The target is an ArnR1-like winged helix-turn-helix domain-containing protein from Candidatus Bathyarchaeota archaeon.

Target sequence: MRCFEENAGRVKTLRKHKRCCLKIMADILSVLTTRKNVRKTHIMYGANLSYTLLNRYLDEALNANLIRQNHDGYYKITSKGISFLNTYDSYIKKKEQVKEKIMEMNNKKSELQHLLSPQDI

Starting nanobody, numbered sequentially along the chain: QVQLVETGGGLVQAGGSLRLSCAASGNSFNILYMGWYRQAPGKQRELVAAIALLGTTNYADSVQGRFTISRDNAKNAVYLQMNSLTPEDTAVYFCNAWVLHDDDDGSQGDYWGQGTQVTVSS

Structure prediction before any mutation:
């Protein structure tokens, strides 16, 4: 999987306007938990993807055994796919906790800078 | 293989509230989504609300804003908070769960509770 790289111990600021590949995969898998008898068009609209990008991610999901396609052509999530979704949800929750701590730290830094000011602005 | 048990139905005055609960039990399954359907006398069963594994919800237009579905994945349970009830909400409410079985073929099954009566008097 090559959709993102993260240096150990560094939190990157999110300056991209596009979803990362883990989010896209989670969105695809989530569609398979919301209704029966899911076809490509349901996934395309439910995950807000172009047809070209959808086909790439479906191929990756099939190869990773996150999904299966049954004999009638419907897509189904696997147990591994459910594990991916649960792990992604945990990852996002932890990521938001880190963001909250950074914001709290920056607020304290700003308060200290204000206290050093010779006059209030 | 999966058993659904509903609780919380009953009689309530118009404008009142009820909270329905449904718990799933069994071995070796994952719940893809859970929800509530209802059936009034002489009518077809209709979707009321459903909630997916990560919390995406779907509501019937007639209950939007009045009913709230929630889910506790650790307990394999779903809840329906029903506010501002009217006599037209009178029905048997059925819990539904769509599950992935943890077997070699990854089979999926659709399970139903026995239903709980909700009666709203004017």

Every structure and outcome described here was predicted by computation, and none was measured.

The first design changed the nanobody's Asn30 to Asp and Ala52 to Gly. Asn30, in CDR1, had rested against the target's Ile82, while Ala52, in CDR2, had grazed its Thr33 and Thr34. The modelled interface deteriorated, and no reliable binding pose emerged. A charge beside the nonpolar Ile82 may have been costly, but the two changes could not be separated.

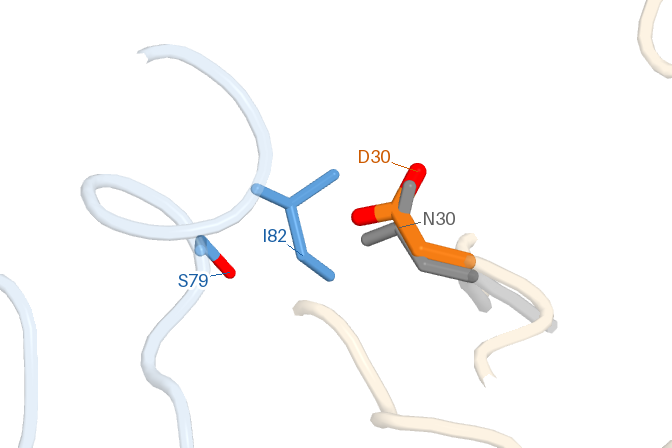
Asn30 to Asp near the target's Ser79 and Ile82, with the old side chain gray, the new one orange and target residues blue. Dashes in these pictures mark polar contacts in a single prediction; the description keeps to bonds found in a majority of the models.

The starting nanobody remained the parent, the best design so far, on which each change was made. Its Leu32, a CDR1 residue lying against the target's Thr33, Ile77 and Ile82, was changed to Val. The modelled interface worsened, and the nanobody could not be placed with confidence. Valine branches close to the backbone, a shape that may have suited this patch poorly.

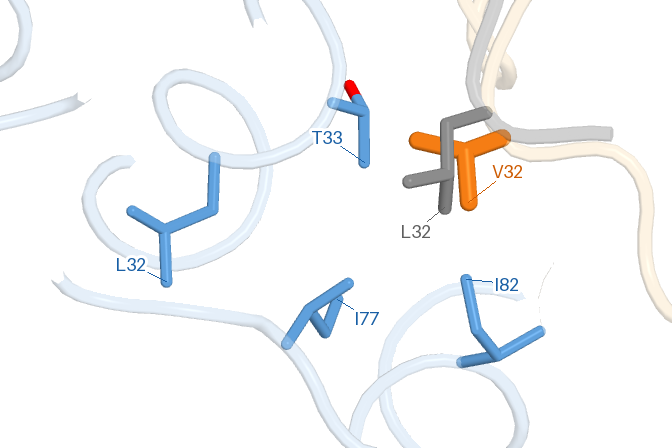
Binder Leu32 to Val, with the target's Leu32, Thr33, Ile77 and Ile82.

In CDR3, Trp98 lay against the target's Lys36. Changing Trp98 to Glu degraded the modelled interface and left the pose uncertain. Although glutamate can pair with lysine, it probably could not replace the broad ring on which the lysine's hydrocarbon stem could rest.

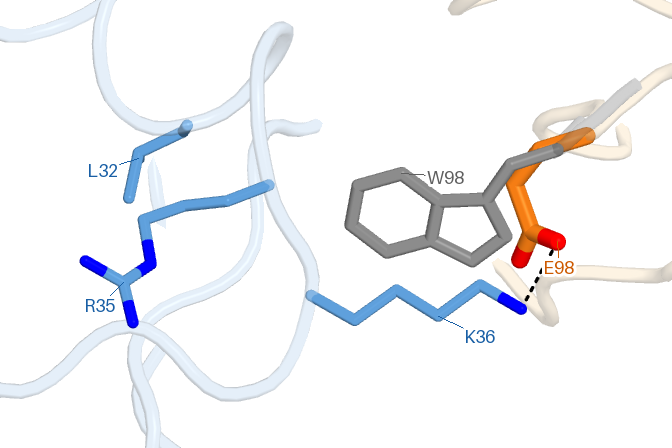
Trp98 to Glu, with the target's Leu32, Arg35 and Lys36.

The next design combined Leu53 to Ile with Leu54 to Gln in CDR2. Leu53 had brushed the target's Thr33, Ile82, Leu85 and Asn86, and Leu54 had packed against Leu85 and Asp89. The modelled interface deteriorated. Without a dependable pose, neither the altered branching nor the added polarity could be singled out.

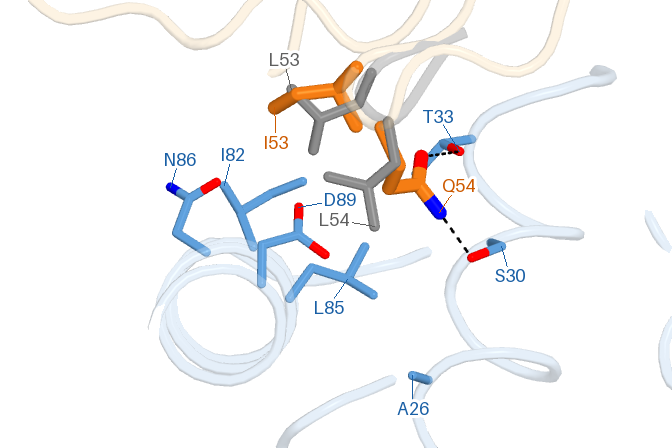
Leu53 to Ile and Leu54 to Gln, with target residues including Ile82, Leu85 and Asp89.

Asn30 to Leu replaced the amide beside the target's Ile82 with a hydrocarbon of similar size. The result was a poorer modelled interface with no settled pose. A nonpolar neighbour was apparently not reason enough to make this position nonpolar.

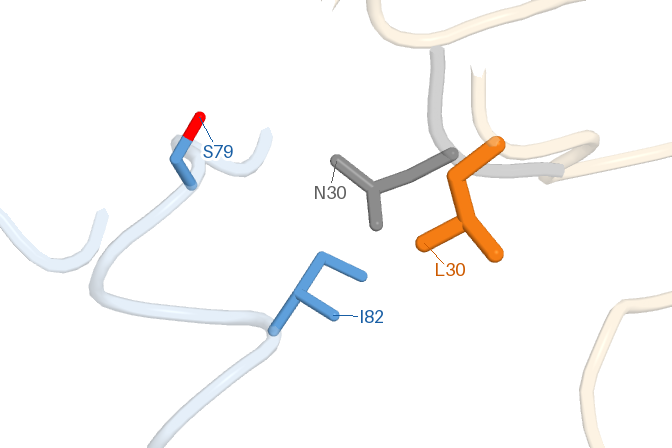
Asn30 to Leu, with the target's Ser79 and Ile82.

Asn30 to Met offered the same Ile82 a longer, more flexible side chain. Again the modelled interface declined and the placement was unreliable. With Asp, Leu and Met all in poorer designs, asparagine may have mattered for the shape of CDR1, though no contact established this.

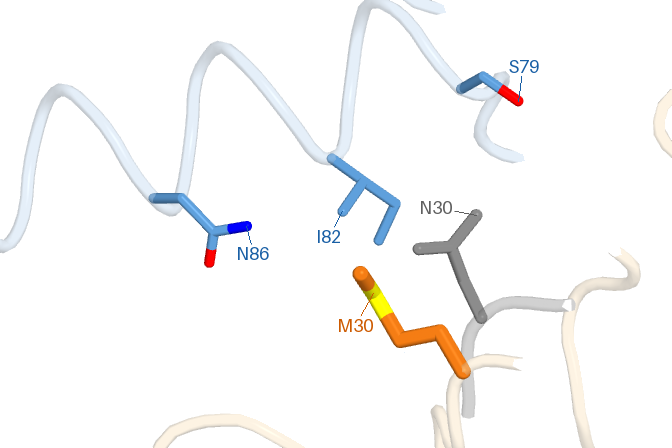
Asn30 to Met, with the target's Ser79, Ile82 and Asn86.

Trp98 to Asp was then paired with Gln108 to Glu in CDR3. The tryptophan had supported the target's Lys36, and the glutamine had lightly touched Lys76 and Ile77. The modelled interface deteriorated, yielding no trustworthy pose. This was consistent with an acid being a poor substitute for the ring, although the effect of Glu108 remained unknown.

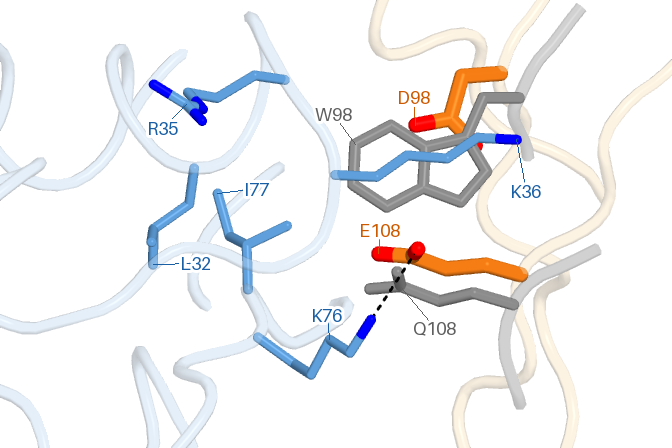
Trp98 to Asp and Gln108 to Glu, with target residues including Lys36, Lys76 and Ile77.

Leu100 of CDR3 sat against the target's Thr78, Ser79 and Ile82. With Leu100 to Pro, the modelled interface worsened and the pose became doubtful. Proline has less reach and restricts the backbone, either of which could have disturbed this contact.

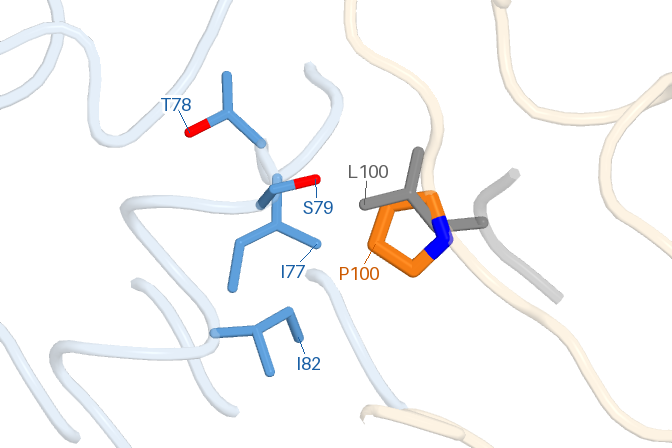
Leu100 to Pro, with the target's Ile77, Thr78, Ser79 and Ile82.

Another design changed Leu32 to Ile and Leu54 to Ala. The former leucine had touched the target's Thr33, Ile77 and Ile82, the latter Leu85 and Asp89. The modelled interface deteriorated, and no convincing pose was found. Isoleucine shares valine's early branching and alanine has little reach, so either might have been responsible.

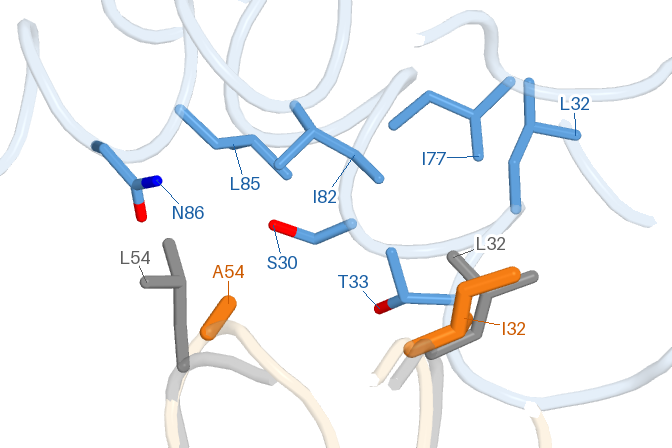
Binder Leu32 to Ile and Leu54 to Ala, with target residues including Thr33, Ile77, Ile82 and Leu85.

Thr56 to Phe altered a CDR2 residue that had no consistent contact with the target. A worse modelled interface followed, again without a secure pose, and the contacts offered no explanation.

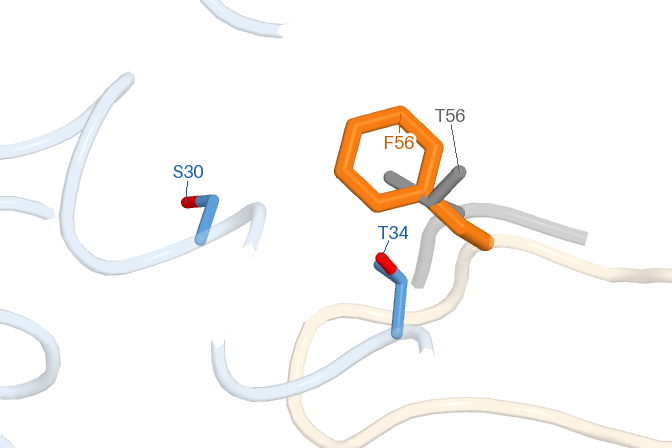
Thr56 to Phe, with the target's Ser30 and Thr34.

Gly106 to Asp altered a CDR3 residue that likewise had no lasting contact with the target. The modelled interface improved, and this design became the parent. Asp106 formed a salt bridge with the target's Arg68, packed against Thr78 and Ser79, and hydrogen-bonded to the side chain and backbone of Ser79. Elsewhere, the nanobody's Tyr33 settled against Arg35 and Lys36. The short carboxylate probably anchored the loop by accepting hydrogen bonds that glycine, lacking a side chain, could not.

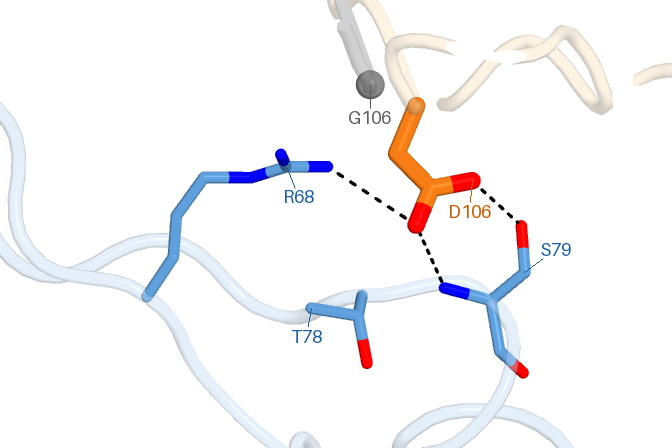
Gly106 to Asp, with the target's Arg68, Thr78 and Ser79.

In this parent, Leu54 leaned on the target's Asp89. Leu54 to Phe left the modelled interface essentially unchanged, and the leucine was kept. The ring touched both Leu85 and Asp89, suggesting that there was room for bulk but little reward for more nonpolar surface beside an acid.

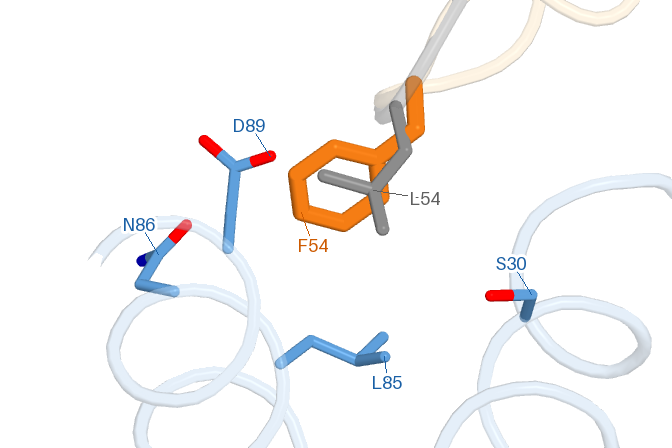
Leu54 to Phe, with the target's Ser30, Leu85, Asn86 and Asp89.

Leu32 to His came together with Asp102 to Gln. The leucine had lain against the target's Thr33, Ile77 and Ile82, whereas Asp102, in CDR3, had only skimmed Ser79. The modelled interface deteriorated sharply, and no credible pose remained. A polar ring on a largely nonpolar patch was a plausible cause, but Gln102 may have contributed.

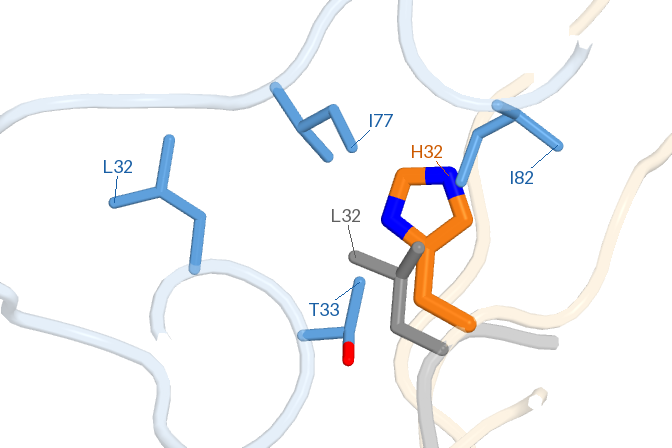
Binder Leu32 to His, with the target's Leu32, Thr33, Ile77 and Ile82.

The following design changed Tyr33 to Leu in CDR1 and Leu53 to Tyr in CDR2. Tyr33 had covered the target's Thr34, Arg35 and Lys36, and Leu53 now packed against Thr33 and Ile82. The modelled interface improved, and both changes were carried forward. Leu33 kept only the Thr34 contact, while Tyr53 preserved the leucine's packing and added a hydrogen bond to Asn86. Asp106 exchanged its salt bridge for a backbone hydrogen bond to Arg68, and Leu54 lost touch with Asp89. Tyrosine plausibly suited a nonpolar patch with a polar rim, though neither change was tested alone.

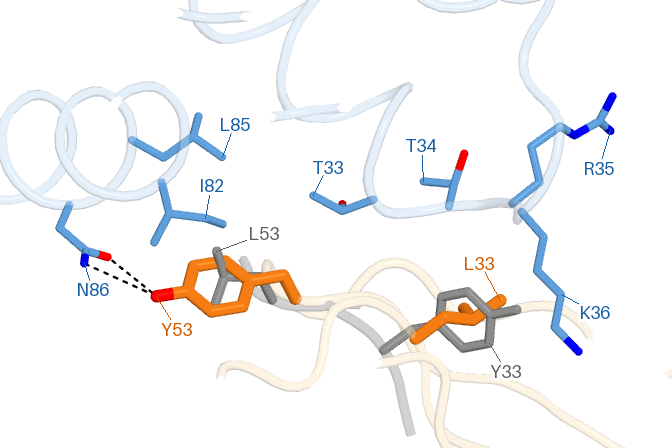
Tyr33 to Leu and Leu53 to Tyr, with target residues including Thr33, Thr34, Lys36, Ile82 and Asn86.

Leu54, by then resting on the target's Leu85, was changed to Arg. This improved the modelled interface and gave a new parent. Arg54 still lay against Leu85, but also hydrogen-bonded to Ser30 and formed a salt bridge with Asp89. Its long stem and charged tip appeared to serve both the nonpolar and polar parts of this helical surface, as Leu, Phe, Ala and Gln could not.

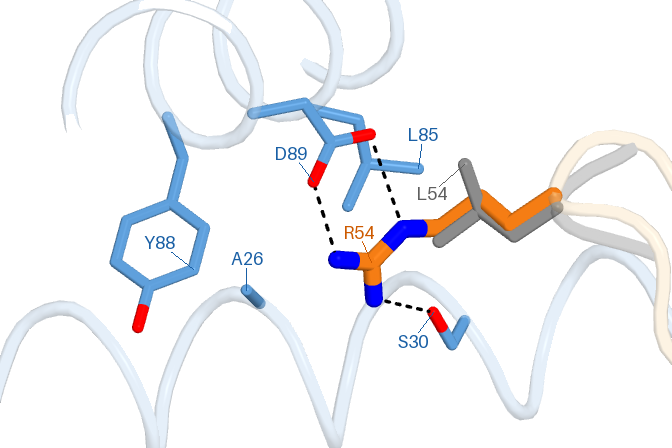
Leu54 to Arg, with the target's Ala26, Ser30, Leu85, Tyr88 and Asp89.

Tyr53 to Arg and Arg54 to Leu then shifted the positive charge by one position. Tyr53 had engaged the target's Thr33, Ile82 and Asn86, and Arg54 its Ser30, Leu85 and Asp89. The modelled interface deteriorated markedly. Arg53 retained the Ile82 contact and the Asn86 hydrogen bond but lost Thr33, while Leu54 scarcely reached the arginine's former partners. The charge seemed useful only where it could meet Asp89, and losing the ring may have added to the cost.

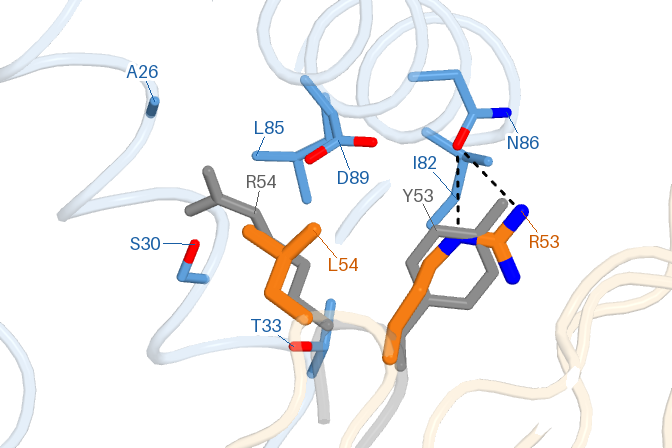
Tyr53 to Arg and Arg54 to Leu, with target residues including Ser30, Thr33, Ile82, Asn86 and Asp89.

Returning to the parent with Tyr53 and Arg54, a design combined Leu32 to Pro with Asp105 to Gly. Leu32 had packed against the target's Thr33, Ile77 and Ile82, and the backbone of Asp105, in CDR3, had hydrogen-bonded to Arg68. The modelled interface improved, and both changes were kept. Pro32 touched only Thr33 and Gly105 merely grazed Arg68, but the nanobody's Asn30 and Ala52 gained packing against Ile82 and Thr33, respectively. The changed residues' own contacts did not explain the gain. Proline may have steadied CDR1 in a way that Val, Ile and His could not, or glycine may have relaxed CDR3.

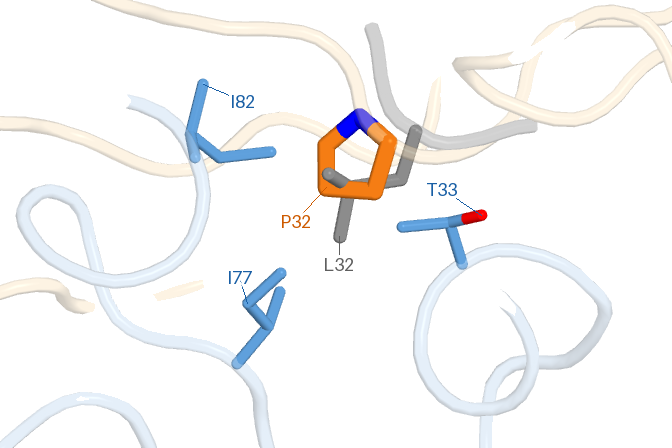
Binder Leu32 to Pro, with the target's Thr33, Ile77 and Ile82.

This design was the best overall, with a confidently modelled interface far better than that of the start. It carried the changes to Pro32, Leu33, Tyr53, Arg54, Gly105 and Asp106.

Final nanobody sequence: QVQLVETGGGLVQAGGSLRLSCAASGNSFNIPLMGWYRQAPGKQRELVAAIAYRGTTNYADSVQGRFTISRDNAKNAVYLQMNSLTPEDTAVYFCNAWVLHDDDGDSQGDYWGQGTQVTVSS

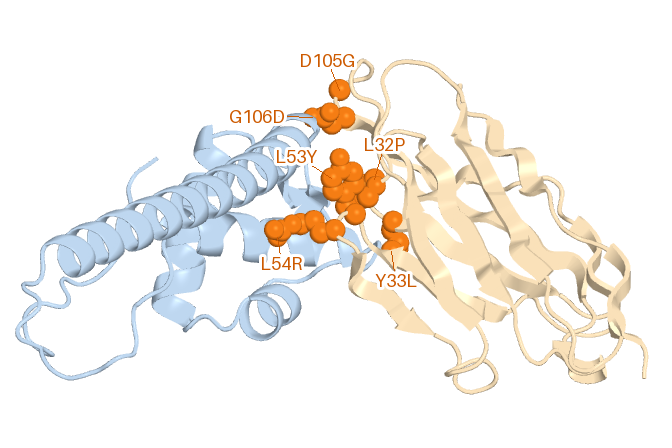
The final complex, with the target pale blue, the nanobody pale orange and side chains differing from the start as orange spheres.

Against this target, the predictions favored side chains that combined packing with a well-placed polar group. The clearest cases, each isolated by a single change, were Asp106, a short acid hydrogen-bonding to the target's Ser79 beside Arg68, and Arg54, a long base crossing Leu85 to reach Ser30 and Asp89. Tyr53, an aromatic hydrogen-bonding residue between Thr33, Ile82 and Asn86, fitted the same pattern, although it arrived together with Leu33.

The predictions also favored keeping the nanobody's Asn30 against Ile82, Leu100 against Thr78, and the ring of Trp98 against Lys36, which formed a salt bridge with binder Asp110. The nonpolar Pro32, Leu33 and Ala52 covered the target's Thr33 to Arg35, though their individual value was unresolved. The changes to avoid were an acid at binder position 98, Leu or Met at 30, Val at 32, Phe at 56 and Pro at 100. On the weaker evidence of paired changes, the predictions also disfavored Ile or His at 32 and moving the arginine from 54 to 53.